Tuning a minibinder against a BON domain-containing protein

The target is a BON domain-containing protein from Geminicoccus, and the sequence used here may be one domain of it. The binder is a helical minibinder of 93 residues. Every structure and outcome below is computed by a predictive model, and no binding has been measured.

Target sequence: MSDEDRIRDEIASRMARSLDADAPQVQIDVVGDQVTLAGTVVSAKLRAQAEAVATGTPGVKFVVNNLRVAQEGTTGATG

Starting design: SEEELREVKRKIKETEDYLEYLKQIIIVAEELLAGMPEPKGEVSEALKRFLKSLSRKMLEKVYKHAKASLKFETAKYKRLLRRKARVERELAQ

A model of the two together, with the target as the first chain:
């Protein structure tokens, strides 16, 4: 198990606890000490929270936040 | 186009919300670095517990990254405002 895999798993674990049980699909890519966050979150708050969690994880030196905020849309809306 | 204006307005709102949350994270980090046991910044309780759990070195790192992100996103915000004004002007012609 590589150090990069260990860091990725640690970030994922911390996000699950910090972003509630149904955390959005956040892709965590670790190369050396740089982490790239990608995917879609439901709010700007979650985007900022994810960046803080990754940055505060041991072994992480740089965080690139490429997360996008999902546009509110519902297929279940009553017309 | 009106479609472009709608997209620019959406990006502006997203950037404003992101800037606000970055400011709250910065406030909490500053309060914790100053030794306040009960930070007043408005972040979730889960995030507050996370930030409290960090070593001073890690908290300083989170603080520095948040300040850099704030600066970067502020510049993006200003560019978006200029783009919105240009699109509005073109639509009025």
């Amino acid at each position: 198990m590589s150090d990069e895999d260990r860091i990725r798993d640690e970030i994922a674990s911390r996000m699950a606890r910090s972003l509630d049980a149904d955390a959005p699909q956040v892709q965590i890519d670790v190369v050396g000490d740089q982490v790239t966050l990608a995917g879609t979150v439901v709010s700007a708050k979650l985007r900022a929270q994810a960046e803080a969690v990754a940055t505060g994880t041991p072994g992480v030196k740089f965080v690139v936040n490429n997360l996008r905020v999902a546009q509110e849309g519902t297929t279940g809306a009553t017309g | 186009s009106e479609e472009e204006l709608r997209e620019v307005k959406r990006k502006i709102k997203e950037t404003e919300d992101y800037l606000e949350y970055l400011k709250q994270i910065i406030i909490v980090a500053e309060e914790l670095l100053a030794g306040m046991p009960e930070p007043k910044g408005e972040v979730s309780e889960a995030l507050k517990r996370f930030l409290k759990s960090l070593s001073r070195k890690m908290l300083e790192k989170v603080y520095k990254h948040a300040k850099a992100s704030l600066k970067f996103e502020t510049a993006k915000y200003k560019r978006l405002l200029r783009r919105k004004a240009r699109v509005e002007r073109e639509l009025a012609q």

The starting design sits mainly against the target helix that includes Ala44 through Gly56. From the binder's first helix, Tyr18, Tyr21 and Ile25 gather around target Ala48, while Glu14 reaches target Val69. From the second, Ala46, Leu47 and Phe50 meet target Ser18, Gln49 and Val53, respectively. From the third, Lys61, Val62 and His65 surround target Thr55, Ser69 hydrogen-bonds to target Glu51, and Glu73 forms a salt bridge with target Arg47. Each candidate makes one mutation in the binder and is compared with the best design so far.

The first candidate, E14D, comes out level with the starting design in the prediction. Glu14, in the first helix, rests against target Val69. The shorter aspartate keeps that contact and adds a hydrogen bond to target Gln71, while binder Lys76 now lies near the like-charged target Arg47. The gain and the repulsion may cancel, or both may be minor. Glu14 stays.

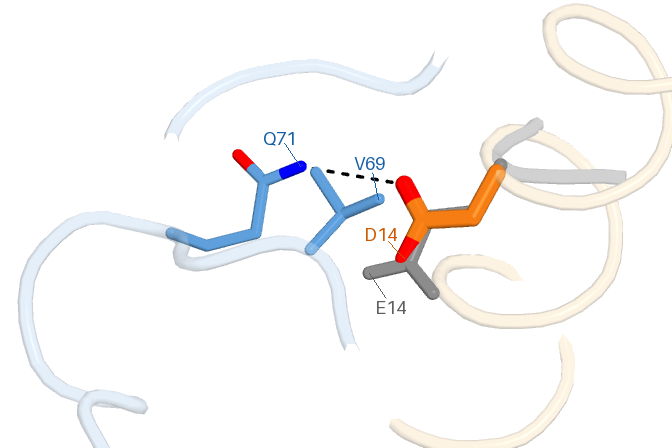
E14D beside target Val69 and Gln71, with the old side chain in gray, the new one in orange and the target's residues in blue. Only one of the repeated predictions is pictured each time, with dashes for its possible hydrogen bonds; the text goes by what most predictions agree on, which may be fewer bonds.

With K61I, in the third helix, the design comes out behind. Binder Lys61 lies along target Thr55 and hydrogen-bonds to the backbone of Thr55 and Val60, where the target helix gives way to a loop. Isoleucine only grazes Thr55. Backbone carbonyls at the end of a helix are good partners for a long side chain with a positive tip, and losing that pairing probably explains the setback. The lysine is kept.

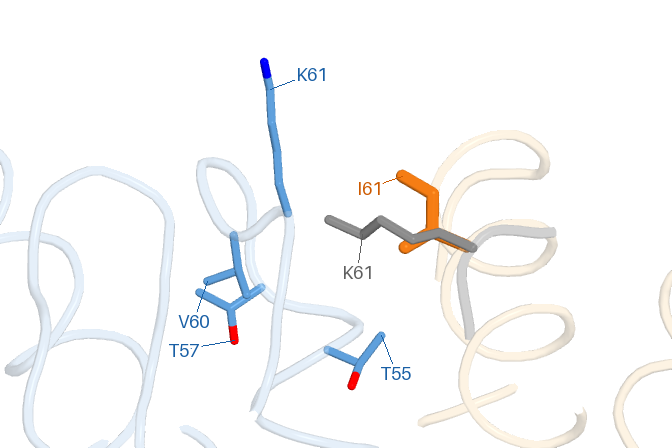
K61I shown with the target's Thr55, Thr57, Val60 and its own Lys61.

F50Q also falls behind in the prediction and is dropped. Phe50, in the second helix, covers target Val53 and Gly56. Glutamine instead hydrogen-bonds to target Ser18 and the backbone of target Arg14, and elsewhere binder Tyr18 loses its bond to target Asn65. The new polar contacts apparently do not make up for removing a broad ring from a nonpolar surface.

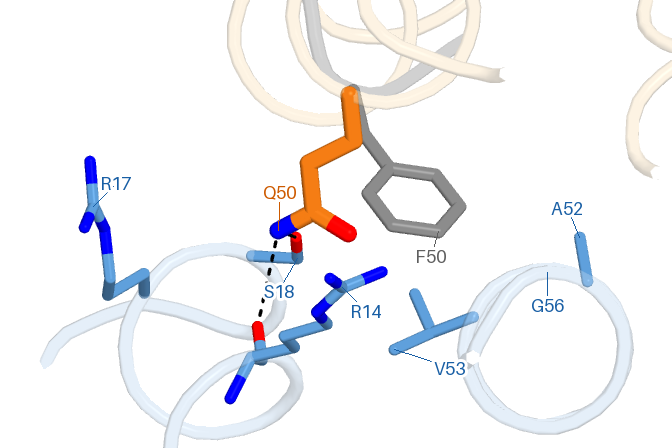
F50Q among target Arg14, Ser18, Val53 and Gly56.

Y18L, in the first helix, leaves the prediction about where it was. Tyr18 leans on target Arg47 and Ala48 and hydrogen-bonds to target Glu51 and Asn65. Leucine retains only the Ala48 contact, which suggests that nonpolar cover here matters more than the hydroxyl's bonds. With no gain from the exchange, tyrosine remains.

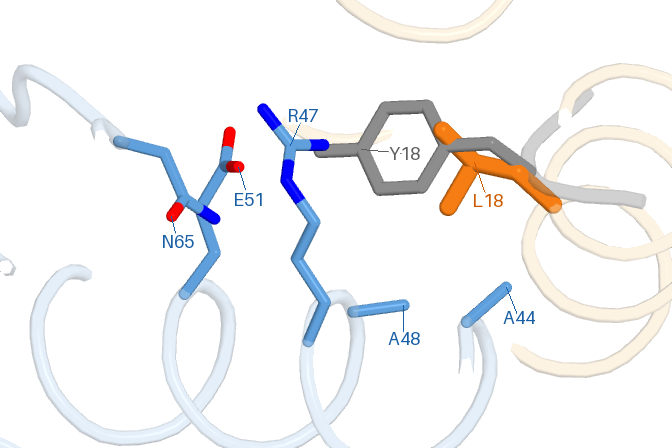
Y18L with target Arg47, Ala48, Glu51 and Asn65.

At the same position, Y18K comes out far behind. The tyrosine's contacts give way to a complex that the model cannot place with confidence, so no new contacts can be read from it. Since leucine is tolerated, the loss of the ring alone is an unlikely cause. More plausibly, a positive charge is poorly suited to a spot beside target Ala48 and the positive Arg47. The mutation is discarded.

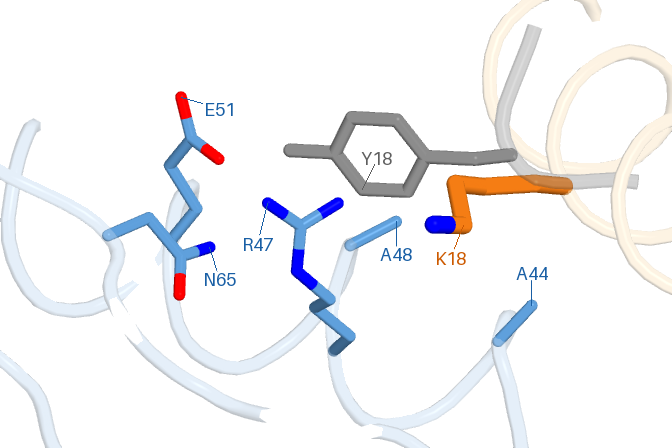
Y18K with target Ala44, Arg47, Ala48 and Glu51.

The candidate carrying A66M comes out ahead in the prediction. Ala66, in the third helix, has no consistent contact with the target, whereas methionine reaches target Ala52. A long, flexible, nonpolar side chain likely fills space left open between two small alanines. This becomes the best design so far, and Met66 is carried forward.

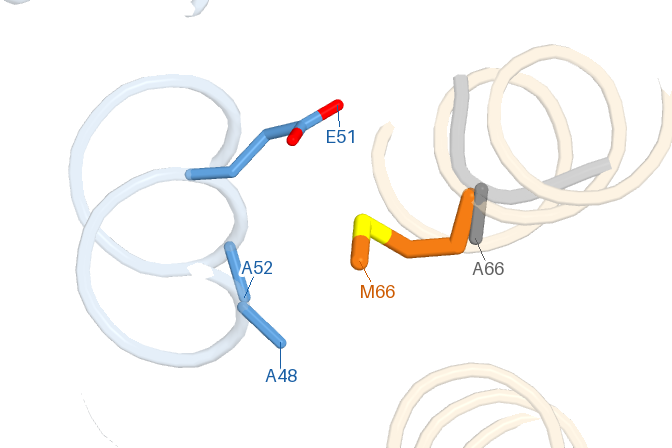
A66M facing target Ala48, Glu51 and Ala52.

E14D, tried now with Met66 in place, again comes out even. In this setting Glu14 only brushes target Ala44 and Val69, and aspartate does the same. The length of the acidic side chain seems to matter little at this edge of the interface, and glutamate is retained.

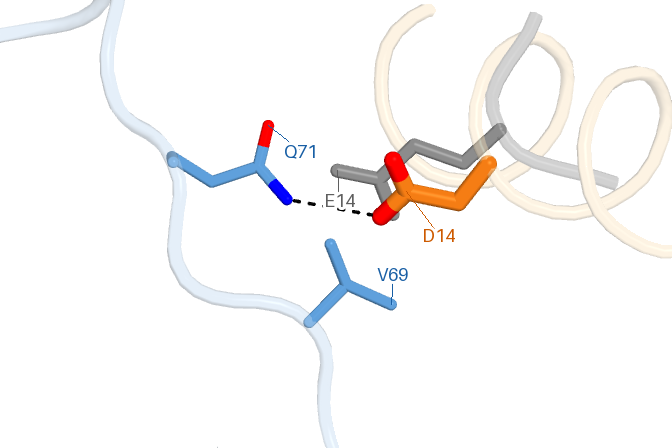
E14D in the Met66 design, near target Val69 and Gln71.

I25A puts the design far behind in the prediction. Ile25, in the first helix, presses against target Ala48 and Ala52, and alanine keeps no lasting hold on the target. The effects spread: binder Met66 loses target Ala52 and binder Phe50 loses target Gly56, although binder Met58 picks up target Pro58. Isoleucine's bulk appears both to cover the target's alanines and to support the surrounding fit, so it stays.

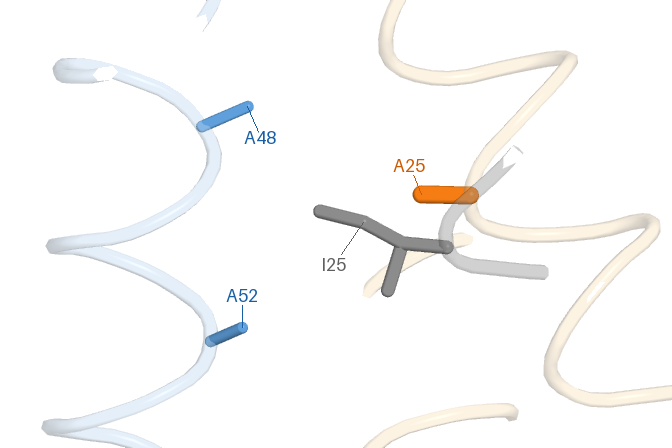
I25A opposite target Ala48 and Ala52.

M58D, in the third helix, comes out ahead. Binder Met58 rests on target Gly56, while the aspartate makes only glancing contact with target Gly56 and Pro58. Elsewhere, binder Lys61 gains a hydrogen bond to the backbone of target Thr57, and binder Leu47 loses contact with target Gln49. Aspartate's own contacts do not explain the gain, but it may help position Lys61 against the target loop. The best design so far now carries M58D/A66M.

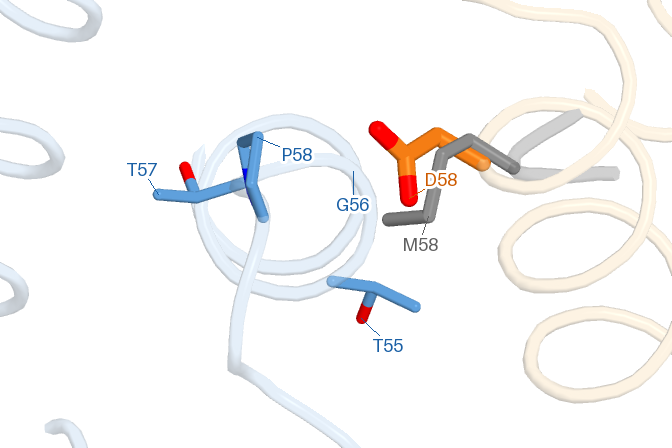
M58D beside target Thr55, Gly56, Thr57 and Pro58.

Adding Y21E, in the first helix, also moves the design ahead in the prediction. By this stage Tyr21 lies against target Lys45, Ala48 and Gln49 and hydrogen-bonds to Gln49. Glutamate preserves all of this, and binder Leu47 regains its contact with target Gln49. A negative charge near Lys45 may help, though no salt bridge is seen, and the smaller side chain may let its neighbours settle. Glu21 joins Asp58 and Met66 in the best design so far.

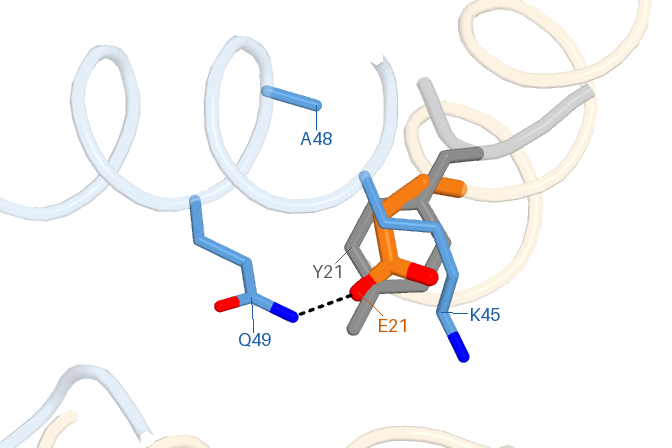
Y21E against target Lys45, Ala48 and Gln49.

D17E makes no real difference to the prediction. Asp17, in the first helix, just skims target Ala44, as does the longer glutamate. The extra reach finds no new partner, and the mutation is not taken up.

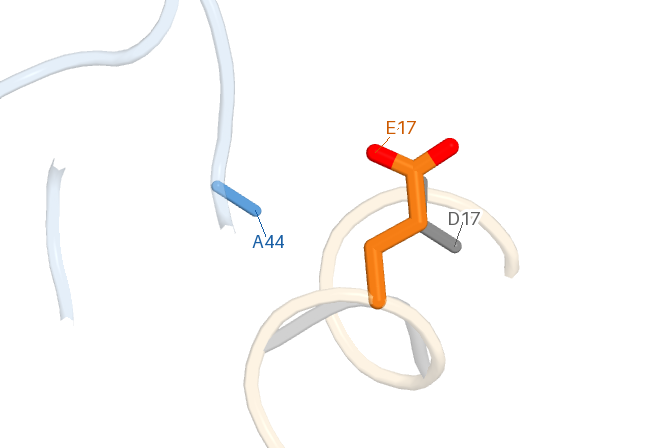
D17E next to target Ala44.

The charge reversal R10E comes out on a par with the best design so far. Arg10, in the first helix, lies against target Gln71, which glutamate only brushes. Neither the closer contact nor the sign of the charge seems important beside this neutral loop residue. Arg10 is left in place.

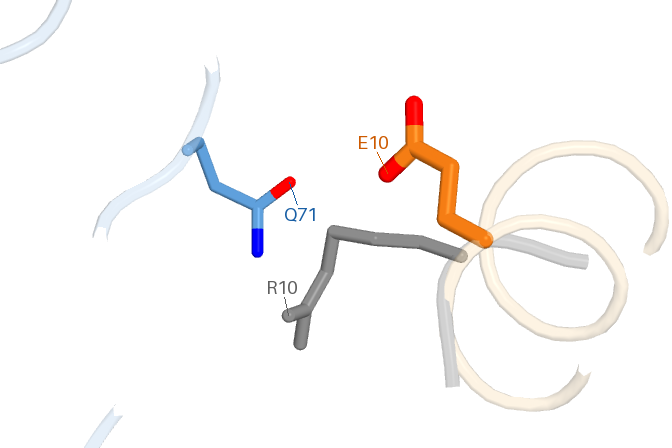
R10E near target Gln71.

With A46N, in the second helix, the prediction is essentially unchanged. Alanine and asparagine both sit against target Ser18, and the amide adds no hydrogen bond. Binder Arg10 loses its contact with target Gln71, at no evident cost. The position accepts a somewhat larger polar group without profiting from it, so Ala46 stays.

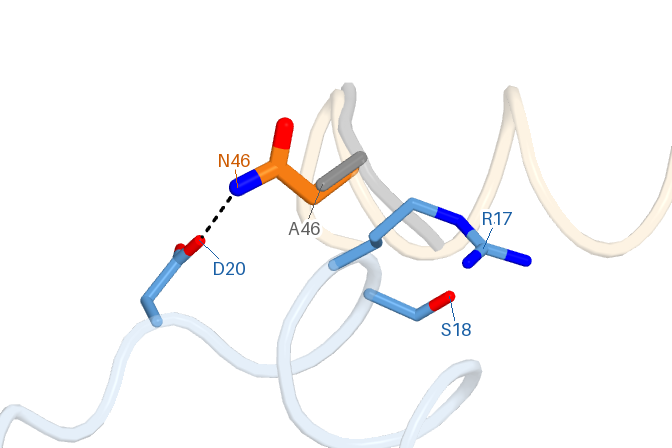
A46N with target Arg17, Ser18 and Asp20.

A46S likewise comes out level. Serine keeps alanine's contact with target Ser18 and adds hydrogen bonds to that residue's backbone and to target Asp20. Such bonds may do little more than replace ones these groups would make with water, which would explain the lack of gain. Alanine is again retained.

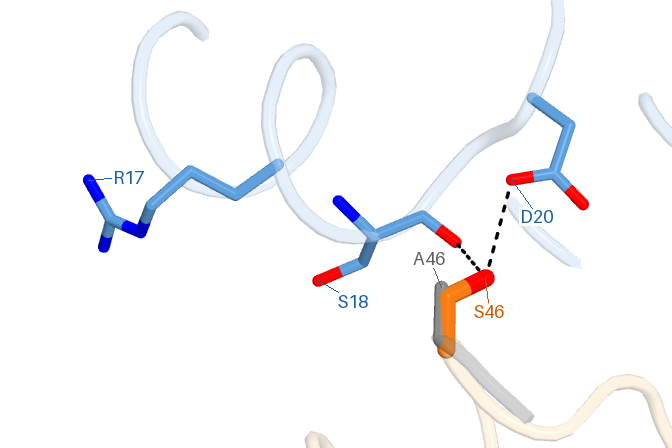
A46S with target Arg17, Ser18 and Asp20.

E73M, in the third helix, lands neither ahead nor behind. Glu73 formed a salt bridge with target Arg47 in the starting design, but in the best design so far it is only in marginal contact. Methionine has no regular contact with the target at all. There is probably little left to lose here, and the mutation is set aside.

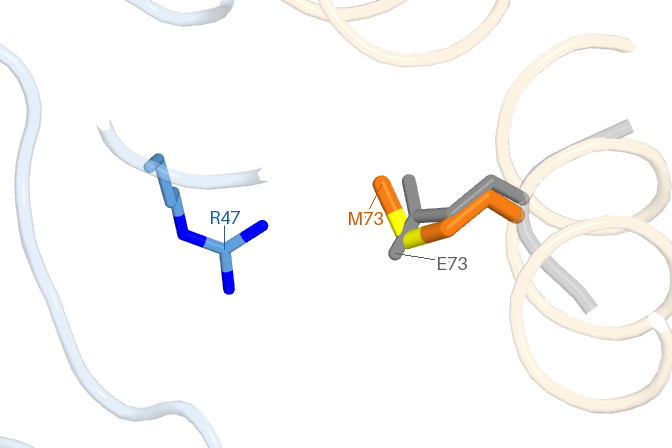
E73M near target Arg47.

E21I comes out behind in the prediction. Isoleucine keeps Glu21's contacts with target Lys45 and Ala48 but neither touches nor hydrogen-bonds to target Gln49, and binder Phe50 loses its contact with target Ala52. Tyrosine and glutamate both offered Gln49 a polar partner, so the position seems to reward that ability as well as packing. Glu21 stays.

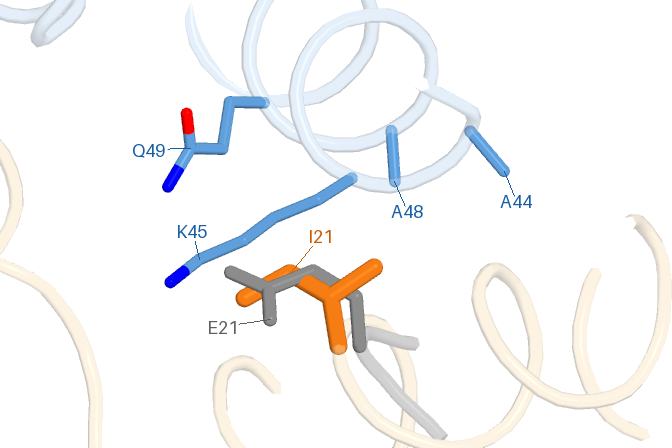
E21I with target Ala44, Lys45, Ala48 and Gln49.

For R10H, the prediction holds about steady. Histidine touches target Gln71 only lightly where arginine lies against it, much as happened with glutamate. This peripheral position appears tolerant of quite different side chains, and the mutation is not kept.

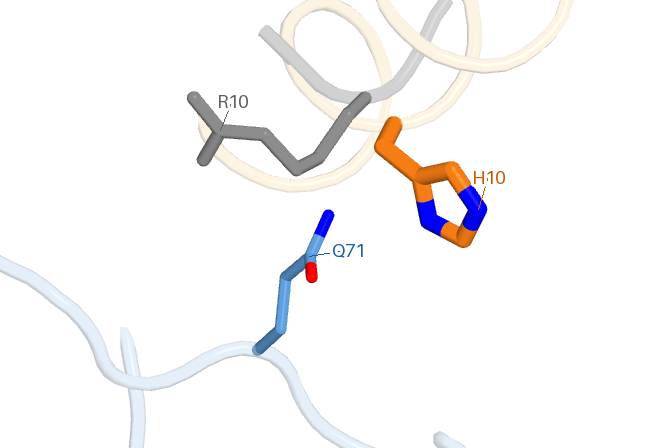
R10H near target Gln71.

The best design overall carries Y21E/M58D/A66M. It comes out far ahead of the starting design in the prediction, and its interface is modelled with confidence.

Final design: SEEELREVKRKIKETEDYLEELKQIIIVAEELLAGMPEPKGEVSEALKRFLKSLSRKDLEKVYKHMKASLKFETAKYKRLLRRKARVERELAQ

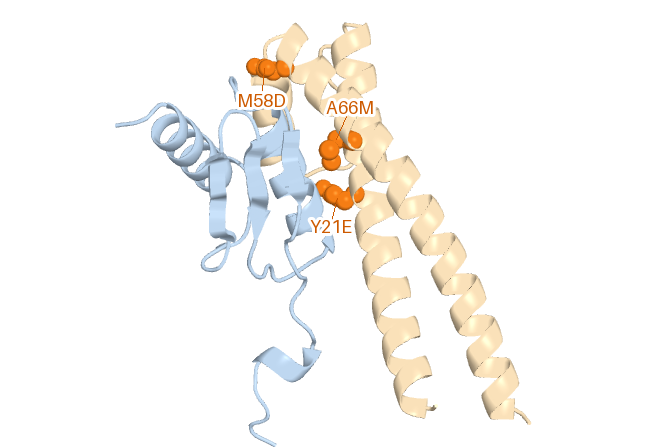
The whole final complex, with the target in pale blue, the binder in pale orange and the side chains that differ from the start as orange spheres.

For this target, the predictions favor substantial nonpolar side chains over the helix face formed by its Ala48, Ala52 and Val53. On the binder, that means isoleucine at 25, methionine at 66, phenylalanine at 50, and tyrosine or leucine at 18. Around this centre they favor particular polar groups: Lys61 to bond with the target backbone at Thr55, Thr57 and Val60, aspartate over methionine at nearby position 58, and Glu21 beside target Lys45 and Gln49. Binder His65 and Ser69 also hydrogen-bond to target Glu51 in the final model, but neither was varied, so their importance is untested.

The predictions disfavor shrinking binder position 25 to alanine and putting lysine at 18 most strongly, followed by glutamine at 50 and isoleucine at 21 or 61. Binder positions 10, 14, 17, 46 and 73 tolerate the substitutions tried, and the extra hydrogen bonds seen at 14 and 46 bring no predicted advantage. What the models reward is close nonpolar cover of the target helix, with polar partners for Gln49 and for the backbone where that helix ends.